Changes to a nanobody designed against a Leptospira STAS domain protein

The target was a STAS domain-containing protein from Leptospira.

Target sequence: MVVSFDEVAFEELKSVLALVFYQFNLHVKINLSRVKILPLPVAMKLLSFGFDLRLKSRTLVIEGASVSFKKLIRFYRMDRAILIL

Starting nanobody, numbered sequentially along the chain: EVQLLESGGGLVQPGGSLRLSCAASGRISSRYPRGWFRQAPGKGREFVATINPGDGAGYYGDSVKGRFTISRDNSKNTAYLQMNSLRAEDTAVYYCAALRITPVTGDVSPFRLYWGQGTQVTVSS

Here is the predicted structure of the unmutated complex.
């Protein structure tokens, strides 16, 4: 049985982010070093989540971001909301 | 390996109540965020509730606020979902989830999410 890669990965990501968002005393660190491909819809969800965290005075920290993902963050002017390590 | 086990589902009339339980094995730390999700036939998985492991506060999806209460007993490594004032639209398979938070010094996937097998809740007259 083959499940759509984007659909499965996106649903799990949304569930993870829903659980962590309500941990309002915690900054959020995500390590992408083992992620081979980061689909655009997933990347956009991470940007949106970083913005939502900033509204709560929390920081999204990304470790192992690809060059393309770093460019995307800068293109959308999210480099103050998301800390790249 | 089975690390989360839901129980307490069943058939109930509208306006009724059910209490779901989610027992975790000792390999699932009580410090991991716990939550409940549900999936009705033909729909995506919907967030229901989560509990903050630090202060024990519960947080809820809009469709269940005021009717559902999440709680836990750390001595039993068990989370609970008290469901009151049940409606037909609450009919779904309910899944317990636990999130392994990645250590700052470690290299682990951000998608480490443990799921239970699910328990059916059916609200019908």
């Amino acid at each position: 049985m083959v499940v759509s890669f984007d659909e499965v990965a996106f649903e799990e990501l949304k569930s993870v982010l829903a659980l962590v968002f309500y941990q309002f005393n915690l900054h959020v660190k995500i390590n992408l070093s083992r992620v081979k491909i980061l689909p655009l819809p997933v990347a956009m969800k991470l940007l949106s989540f970083g913005f939502d965290l900033r509204l709560k005075s929390r920081t999204l920290v990304i470790e192992g971001a690809s060059v393309s993902f770093k460019k995307l963050i800068r293109f959308y002017r999210m480099d103050r909301a998301i800390l790249i390590l | 390996e089975v690390q989360l086990l839901e129980s307490g589902g069943g058939l109930v009339q509208p306006g009724g109540s059910l209490r779901l339980s989610c027992a975790a094995s000792g390999r699932i730390s009580s410090r991991y965020p716990r939550g409940w999700f549900r999936q009705a036939p033909g729909k995506g998985r919907e967030f229901v509730a989560t509990i903050n492991p630090g202060d024990g506060a519960g947080y809820y999806g809009d469709s269940v606020k005021g009717r559902f209460t999440i709680s836990r007993d750390n001595s039993k490594n068990t989370a609970y979902l008290q469901m009151n004032s049940l409606r037909a639209e609450d009919t779904a398979v309910y899944y317990c989830a636990a999130l392994r938070i990645t250590p700052v010094t470690g290299d682990v996937s951000p998608f480490r999410l443990y799921w239970g097998q699910g328990t059916q809740v059916t609200v019908s007259s």

All structures were computed, and the effect of each change came from comparing predicted interfaces rather than from measurement.

The first candidate carried N52M, in CDR2, and was a poorer predicted binder than the parent sequence. The original asparagine only grazed target residues Y22, Q23 and F24, where a helix runs into a loop. Methionine packed against all of them, but the binder's L113 lost its contact with target V16. A longer side chain may have nudged the nanobody out of its seat, so that closer packing in one place came at a cost in another. N52 was kept.

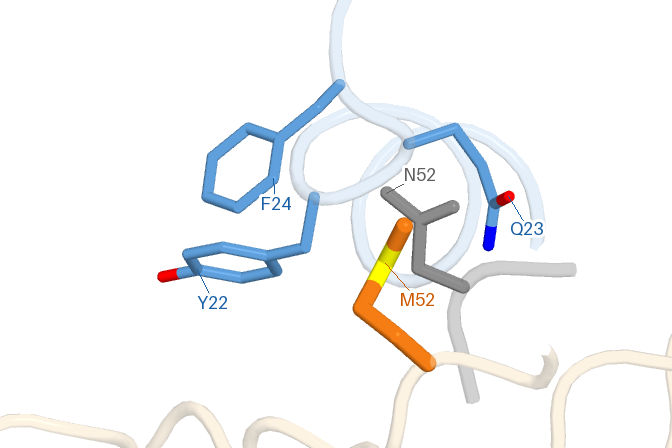
N52M beside target Y22, Q23 and F24, with the old side chain in gray, the new one in orange and the target's residues in blue. Throughout, dashed lines are the polar contacts of just the one model drawn; a bond that most other predictions lack is treated as absent in the text.

The next candidate combined T50R in CDR2 with L113Q in CDR3, and its predicted affinity was far lower. In the parent sequence, T50 rested against target Y22 and L113 against target V16. With both replaced, the nanobody could no longer be placed on the target with confidence. Arginine is much longer than threonine and carries a charge, while glutamine puts a polar group where leucine offered a nonpolar surface. Either could have been responsible, and neither was retained.

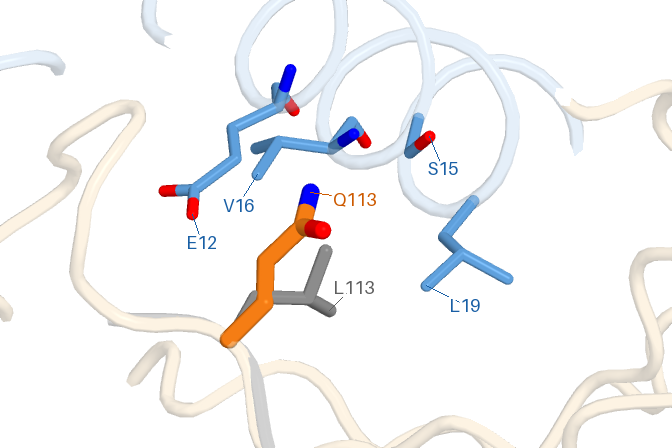
L113Q, one of the paired changes, superimposed on the parent complex near target E12, S15, V16 and L19.

T105V, in CDR3, made no appreciable difference in silico. Valine has nearly the shape of threonine, with a methyl group in place of the hydroxyl. Neither residue made steady contact with the target, so the added nonpolar surface apparently had nothing to lie against. The parent sequence stayed as it was.

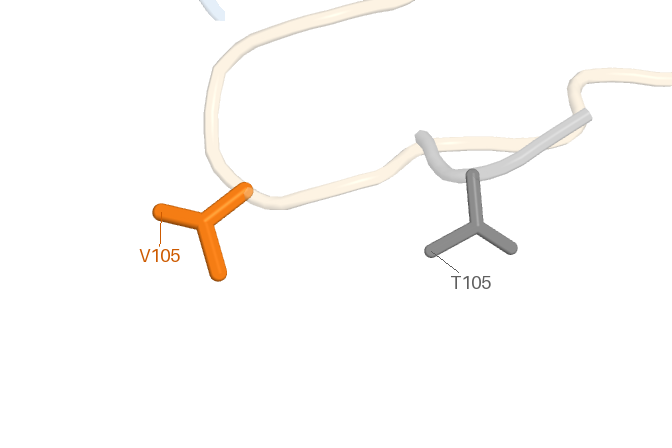
T105V in the superimposed designs, with no target residue close enough to be drawn.

Changing CDR2 with Y59M gave a candidate that underperformed in silico. Both the tyrosine and the methionine packed against target Y22, so the contacts alone did not explain the loss. A rigid aromatic ring may simply be a better partner for the target's tyrosine than a narrow, flexible chain. Y59 remained in place.

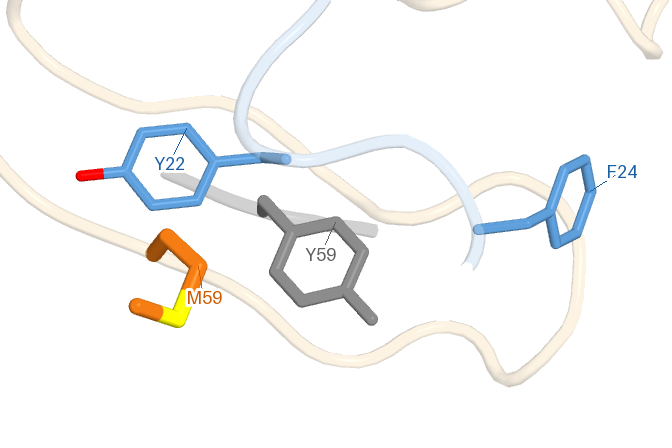
Y59M next to target Y22 and F24.

T50W was predicted to destabilize the complex severely. Threonine had fitted against target Y22, whereas the tryptophan candidate had no reliable binding arrangement. The binder's F47 and Y59 also packed against that tyrosine, which probably left little space for a large ring system. Crowding at position 50 could also account for the earlier candidate containing T50R, although L113Q was never tested separately. The change was discarded.

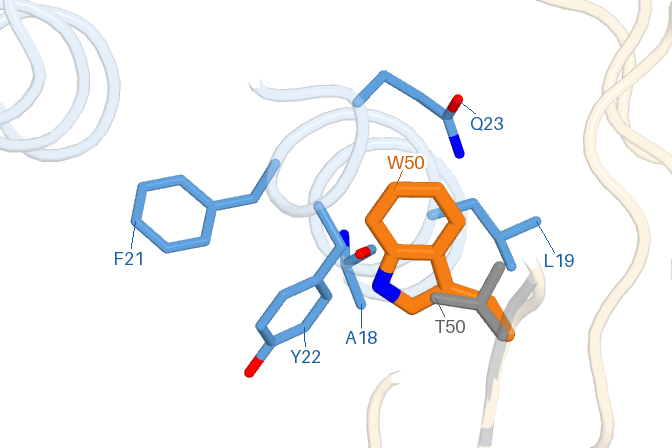
T50W superimposed on the parent complex, with target A18, L19, F21, Y22 and Q23.

With P110L, in CDR3, predicted affinity was essentially unchanged. Replacing proline frees the backbone, and leucine offers a larger nonpolar side chain, but neither residue engaged the target consistently. Being part of a binding loop did not make this position part of the interface. The proline was left alone.

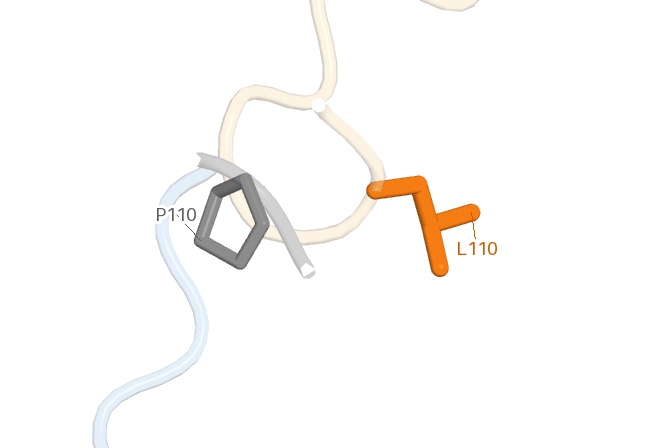
P110L in the superimposed designs, with no target residue near enough to be shown.

The candidate with G35D, in CDR1, was a much poorer predicted binder. Glycine had made only glancing contact with target L19, yet with aspartate there the prediction did not settle on a credible complex. Target L19 was also contacted by the binder's F37 and L99, and the absence of a side chain at position 35 probably left room for it. Aspartate would fill that room and bring a charge into nonpolar surroundings. G35 was retained.

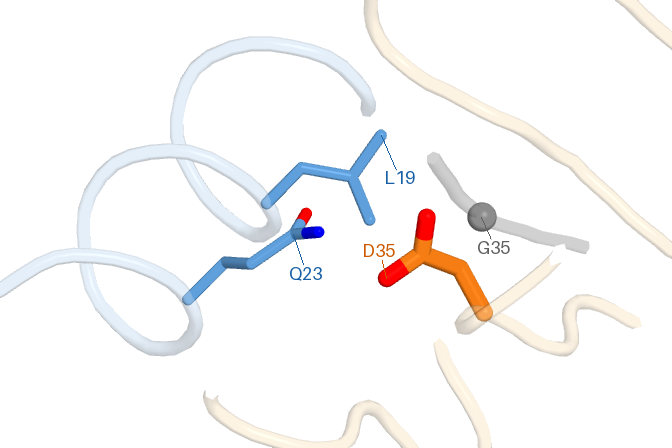
G35D near target L19 and Q23.

P53I, in CDR2, was predicted to stabilize the complex. Proline had only brushed target Q23, whereas the backbone of I53 formed a hydrogen bond to it. The binder's I51 gained a backbone hydrogen bond to Q23 as well. Proline has no backbone NH to donate and restricts the shape of a loop, so replacing it plausibly let CDR2 present its main chain to the glutamine. The benefit may therefore have owed more to removing proline than to adding isoleucine. This candidate became the parent sequence.

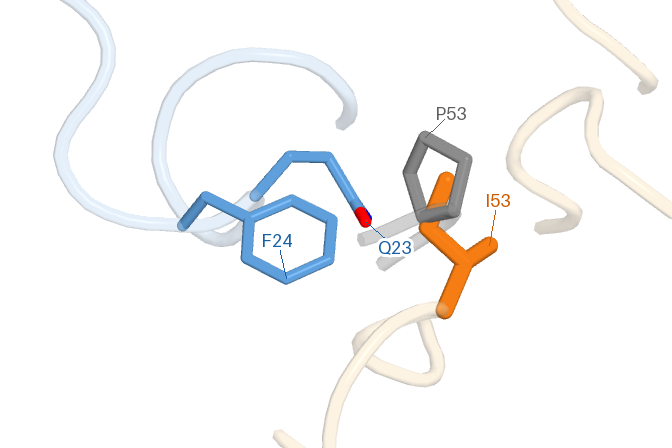
P53I beside target Q23 and F24.

At the neighboring position, G54W performed about as well as the new parent sequence in silico. Glycine had no steady contact with the target, and even tryptophan only skimmed target Q23. The position probably lay at the rim of the interface, where a large side chain could be accommodated without being usefully buried. The change was not carried forward.

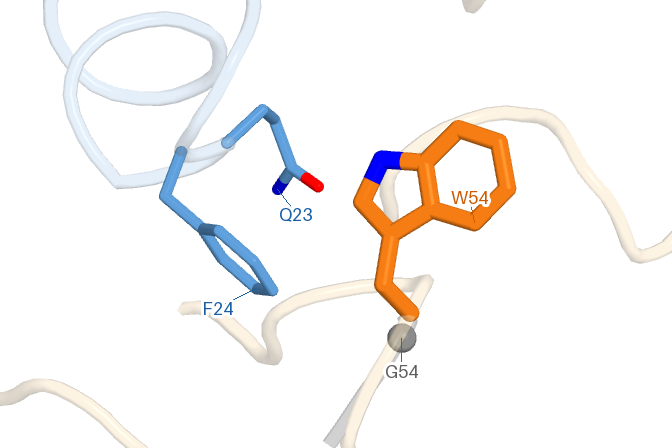
G54W near target Q23 and F24.

A candidate with both V104G and G106F, in CDR3, outperformed the parent sequence in silico. Previously, V104 had grazed target L26, and G106 had lightly touched the target from L26 to K29. The nanobody now sat in a shifted position. G104 made only faint contact with the target strand at H27, V28 and K29, but F106 packed against V16, L17 and V20 of the target helix and V28 and I30 of the strand. Its backbone also formed a hydrogen bond with the backbone of target K29.

The rearrangement spread along CDR3. Binder residues T105, V108 and L113 gained packing against target K29, F5 and S15, respectively, while D107 lost a salt bridge to target K29 and F111 lost contact with target V16. A likely reading is that phenylalanine filled a hydrophobic groove between helix and strand, with glycine giving the loop the flexibility to reach it. Neither change was tested alone, so the gain belonged to the pair, and both entered the parent sequence.

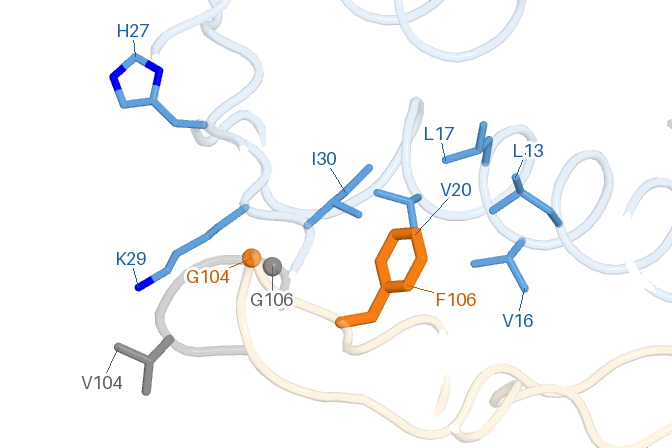
V104G and G106F in the superimposed designs, with target L13, V16, L17, V20, H27, K29 and I30.

T105V was then tested in this new background and left predicted affinity about the same. This time threonine packed against target K29, and valine loosened that contact to a light touch. Position 105 had joined the interface, but its side chain evidently contributed little. T105 stayed.

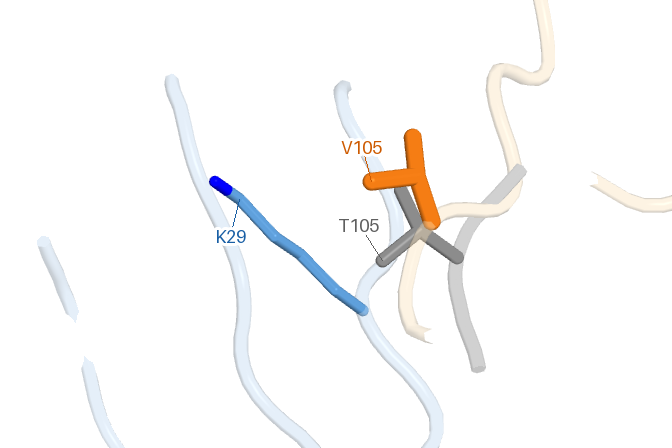
T105V next to target K29.

P33V, in CDR1, produced a better predicted binder. Proline had packed against target Q23, and valine kept that contact while also reaching target L19. Farther away, the binder's F106 gained a backbone-to-backbone hydrogen bond with target H27. Some packing was lost, namely that of binder F106, V108 and L113 against target I30, F5 and S15, respectively. The branched side chain probably helped enclose the target's leucine, although the adjustments in CDR3 may also have contributed. V33 was adopted into the parent sequence.

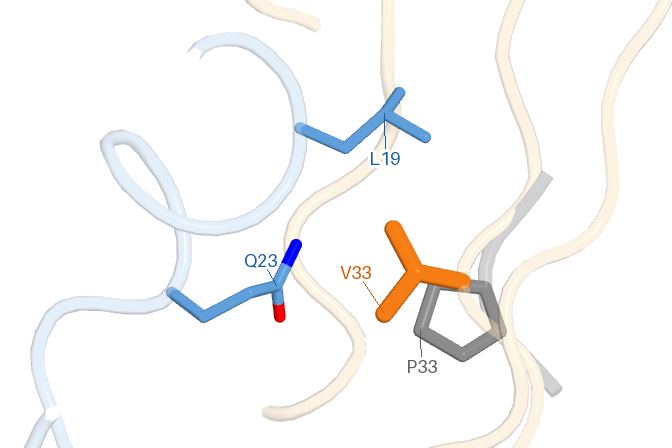
P33V beside target L19 and Q23.

The candidate carrying N52Y underperformed by a wide margin in silico. In this parent sequence, the asparagine side chain formed a hydrogen bond to the backbone of target Y22. Tyrosine gave up that bond, packed against target Q23 and F24, and bonded to Q23 through its own backbone. The binder's V33 gained contact with target F24, and T50 both packed against and hydrogen bonded to target Q23.

However, the hydrogen bond from binder I53 to target Q23 disappeared, as did the packing of Y59 on target F24 and the backbone bond between F106 and target H27. As with methionine earlier, a larger residue at position 52 made new local contacts and disturbed others. The site appeared to suit a compact polar side chain, and N52 was again kept.

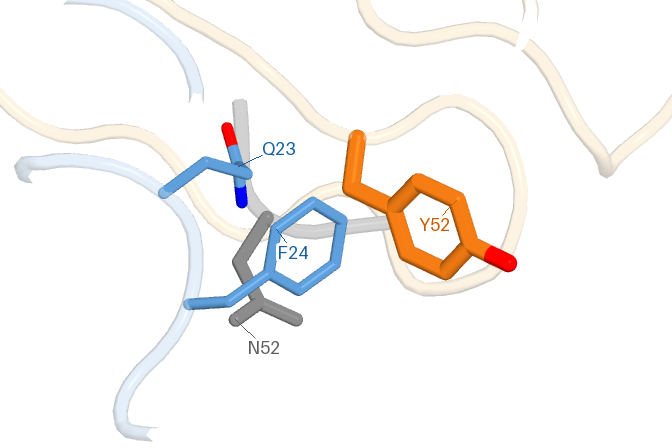
N52Y in the superimposed designs, with target Q23 and F24.

F111Y, in CDR3, was predicted neither to stabilize nor to destabilize the complex noticeably. In the parent sequence, F111 was back in contact with the target, packing against E12 and V16, and tyrosine kept only the contact with V16. Meanwhile, binder T105 gained packing against target H27, and F106 lost its contact with target V28. The extra hydroxyl seemed to be tolerated without finding a useful partner, so F111 remained.

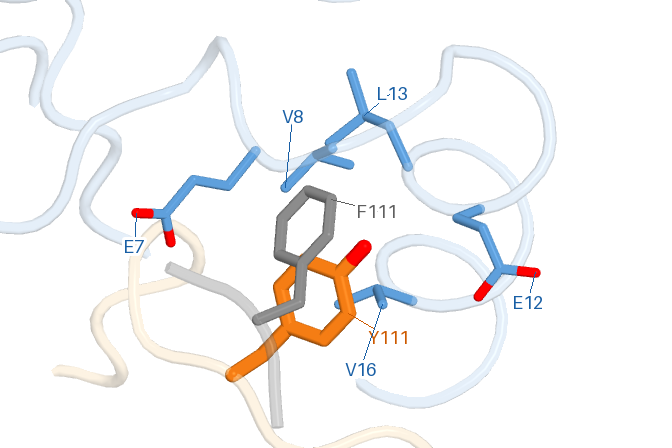
F111Y among target E7, V8, E12, L13 and V16.

V33I gave a predicted binder comparable to the parent sequence. Isoleucine packed against target L19 and Q23 just as valine had, while the backbone bond between binder F106 and target H27 was lost. Either branched nonpolar residue seemed able to do the job, and the additional carbon brought no clear advantage. V33 was retained.

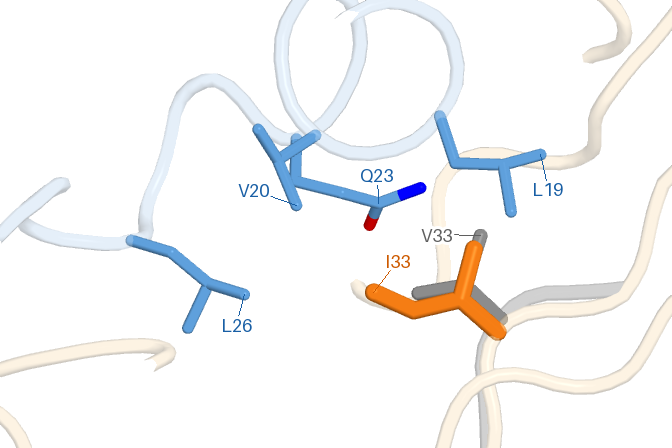
V33I near target L19, V20, Q23 and L26.

With G35V, predicted affinity was far lower. The light contact between glycine and target L19 gave way to a complex that could not be modeled with confidence. Valine is uncharged and would ordinarily pack well against leucine, so the similar results with valine and aspartate pointed to a lack of space rather than to charge alone. The glycine was kept.

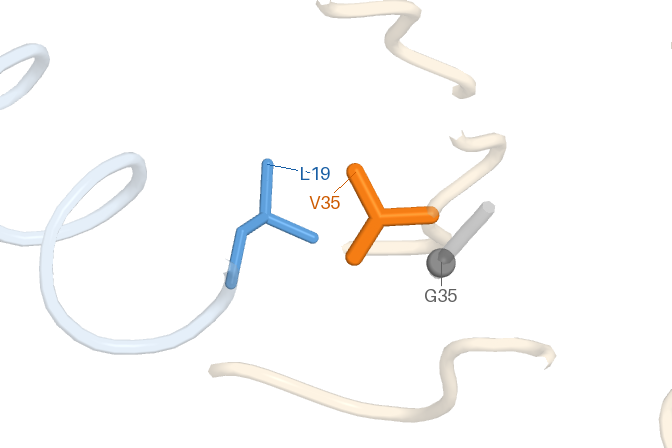
G35V next to target L19.

The best design overall carried P33V, P53I, V104G and G106F. It was a far better predicted binder than the starting nanobody, and its interface was modeled with confidence.

Final sequence: EVQLLESGGGLVQPGGSLRLSCAASGRISSRYVRGWFRQAPGKGREFVATINIGDGAGYYGDSVKGRFTISRDNSKNTAYLQMNSLRAEDTAVYYCAALRITPGTFDVSPFRLYWGQGTQVTVSS

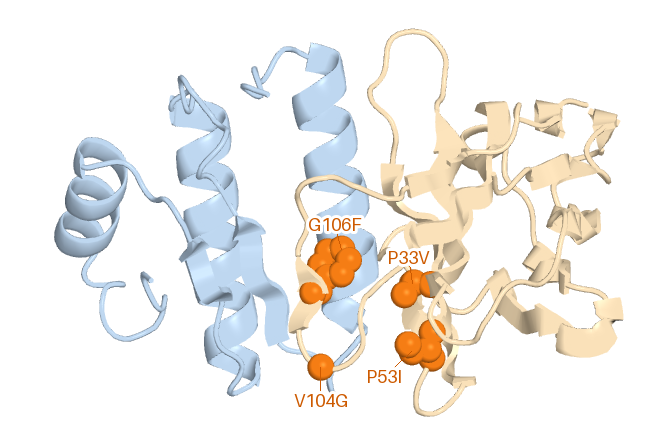
The final complex, with the target in pale blue, the binder in pale orange and the side chains that differ from the start as orange spheres.

For this target, the predictions favored a close nonpolar fit along the helix from S15 to Y22. On the binder, framework residues F37, F47 and W115 covered that surface together with L99, F111 and L113 of CDR3, and W115 added a hydrogen bond to target E12. Target L19 was best served by a branched nonpolar residue at binder position 33 and by glycine at 35. Target Y22 suited a small threonine at 50 and an aromatic ring at 59.

Beyond the helix, the favored design relied heavily on hydrogen bonds involving the backbone. Binder N52 bonded to the main chain of target Y22, and the backbones of I51 and I53 bonded to target Q23. In CDR3, F106 in combination with G104 packed against target V20 and V28, V108 packed against target V16 and I30, and the loop's backbone paired with the target strand at H27 and K29.

The predictions argued against adding a side chain at binder position 35, adding bulk at 50 or 52, keeping proline at 33 or 53, or exchanging the ring at 59 for methionine. The changes tried at 54, 105, 110 and 111 offered no clear predicted gain.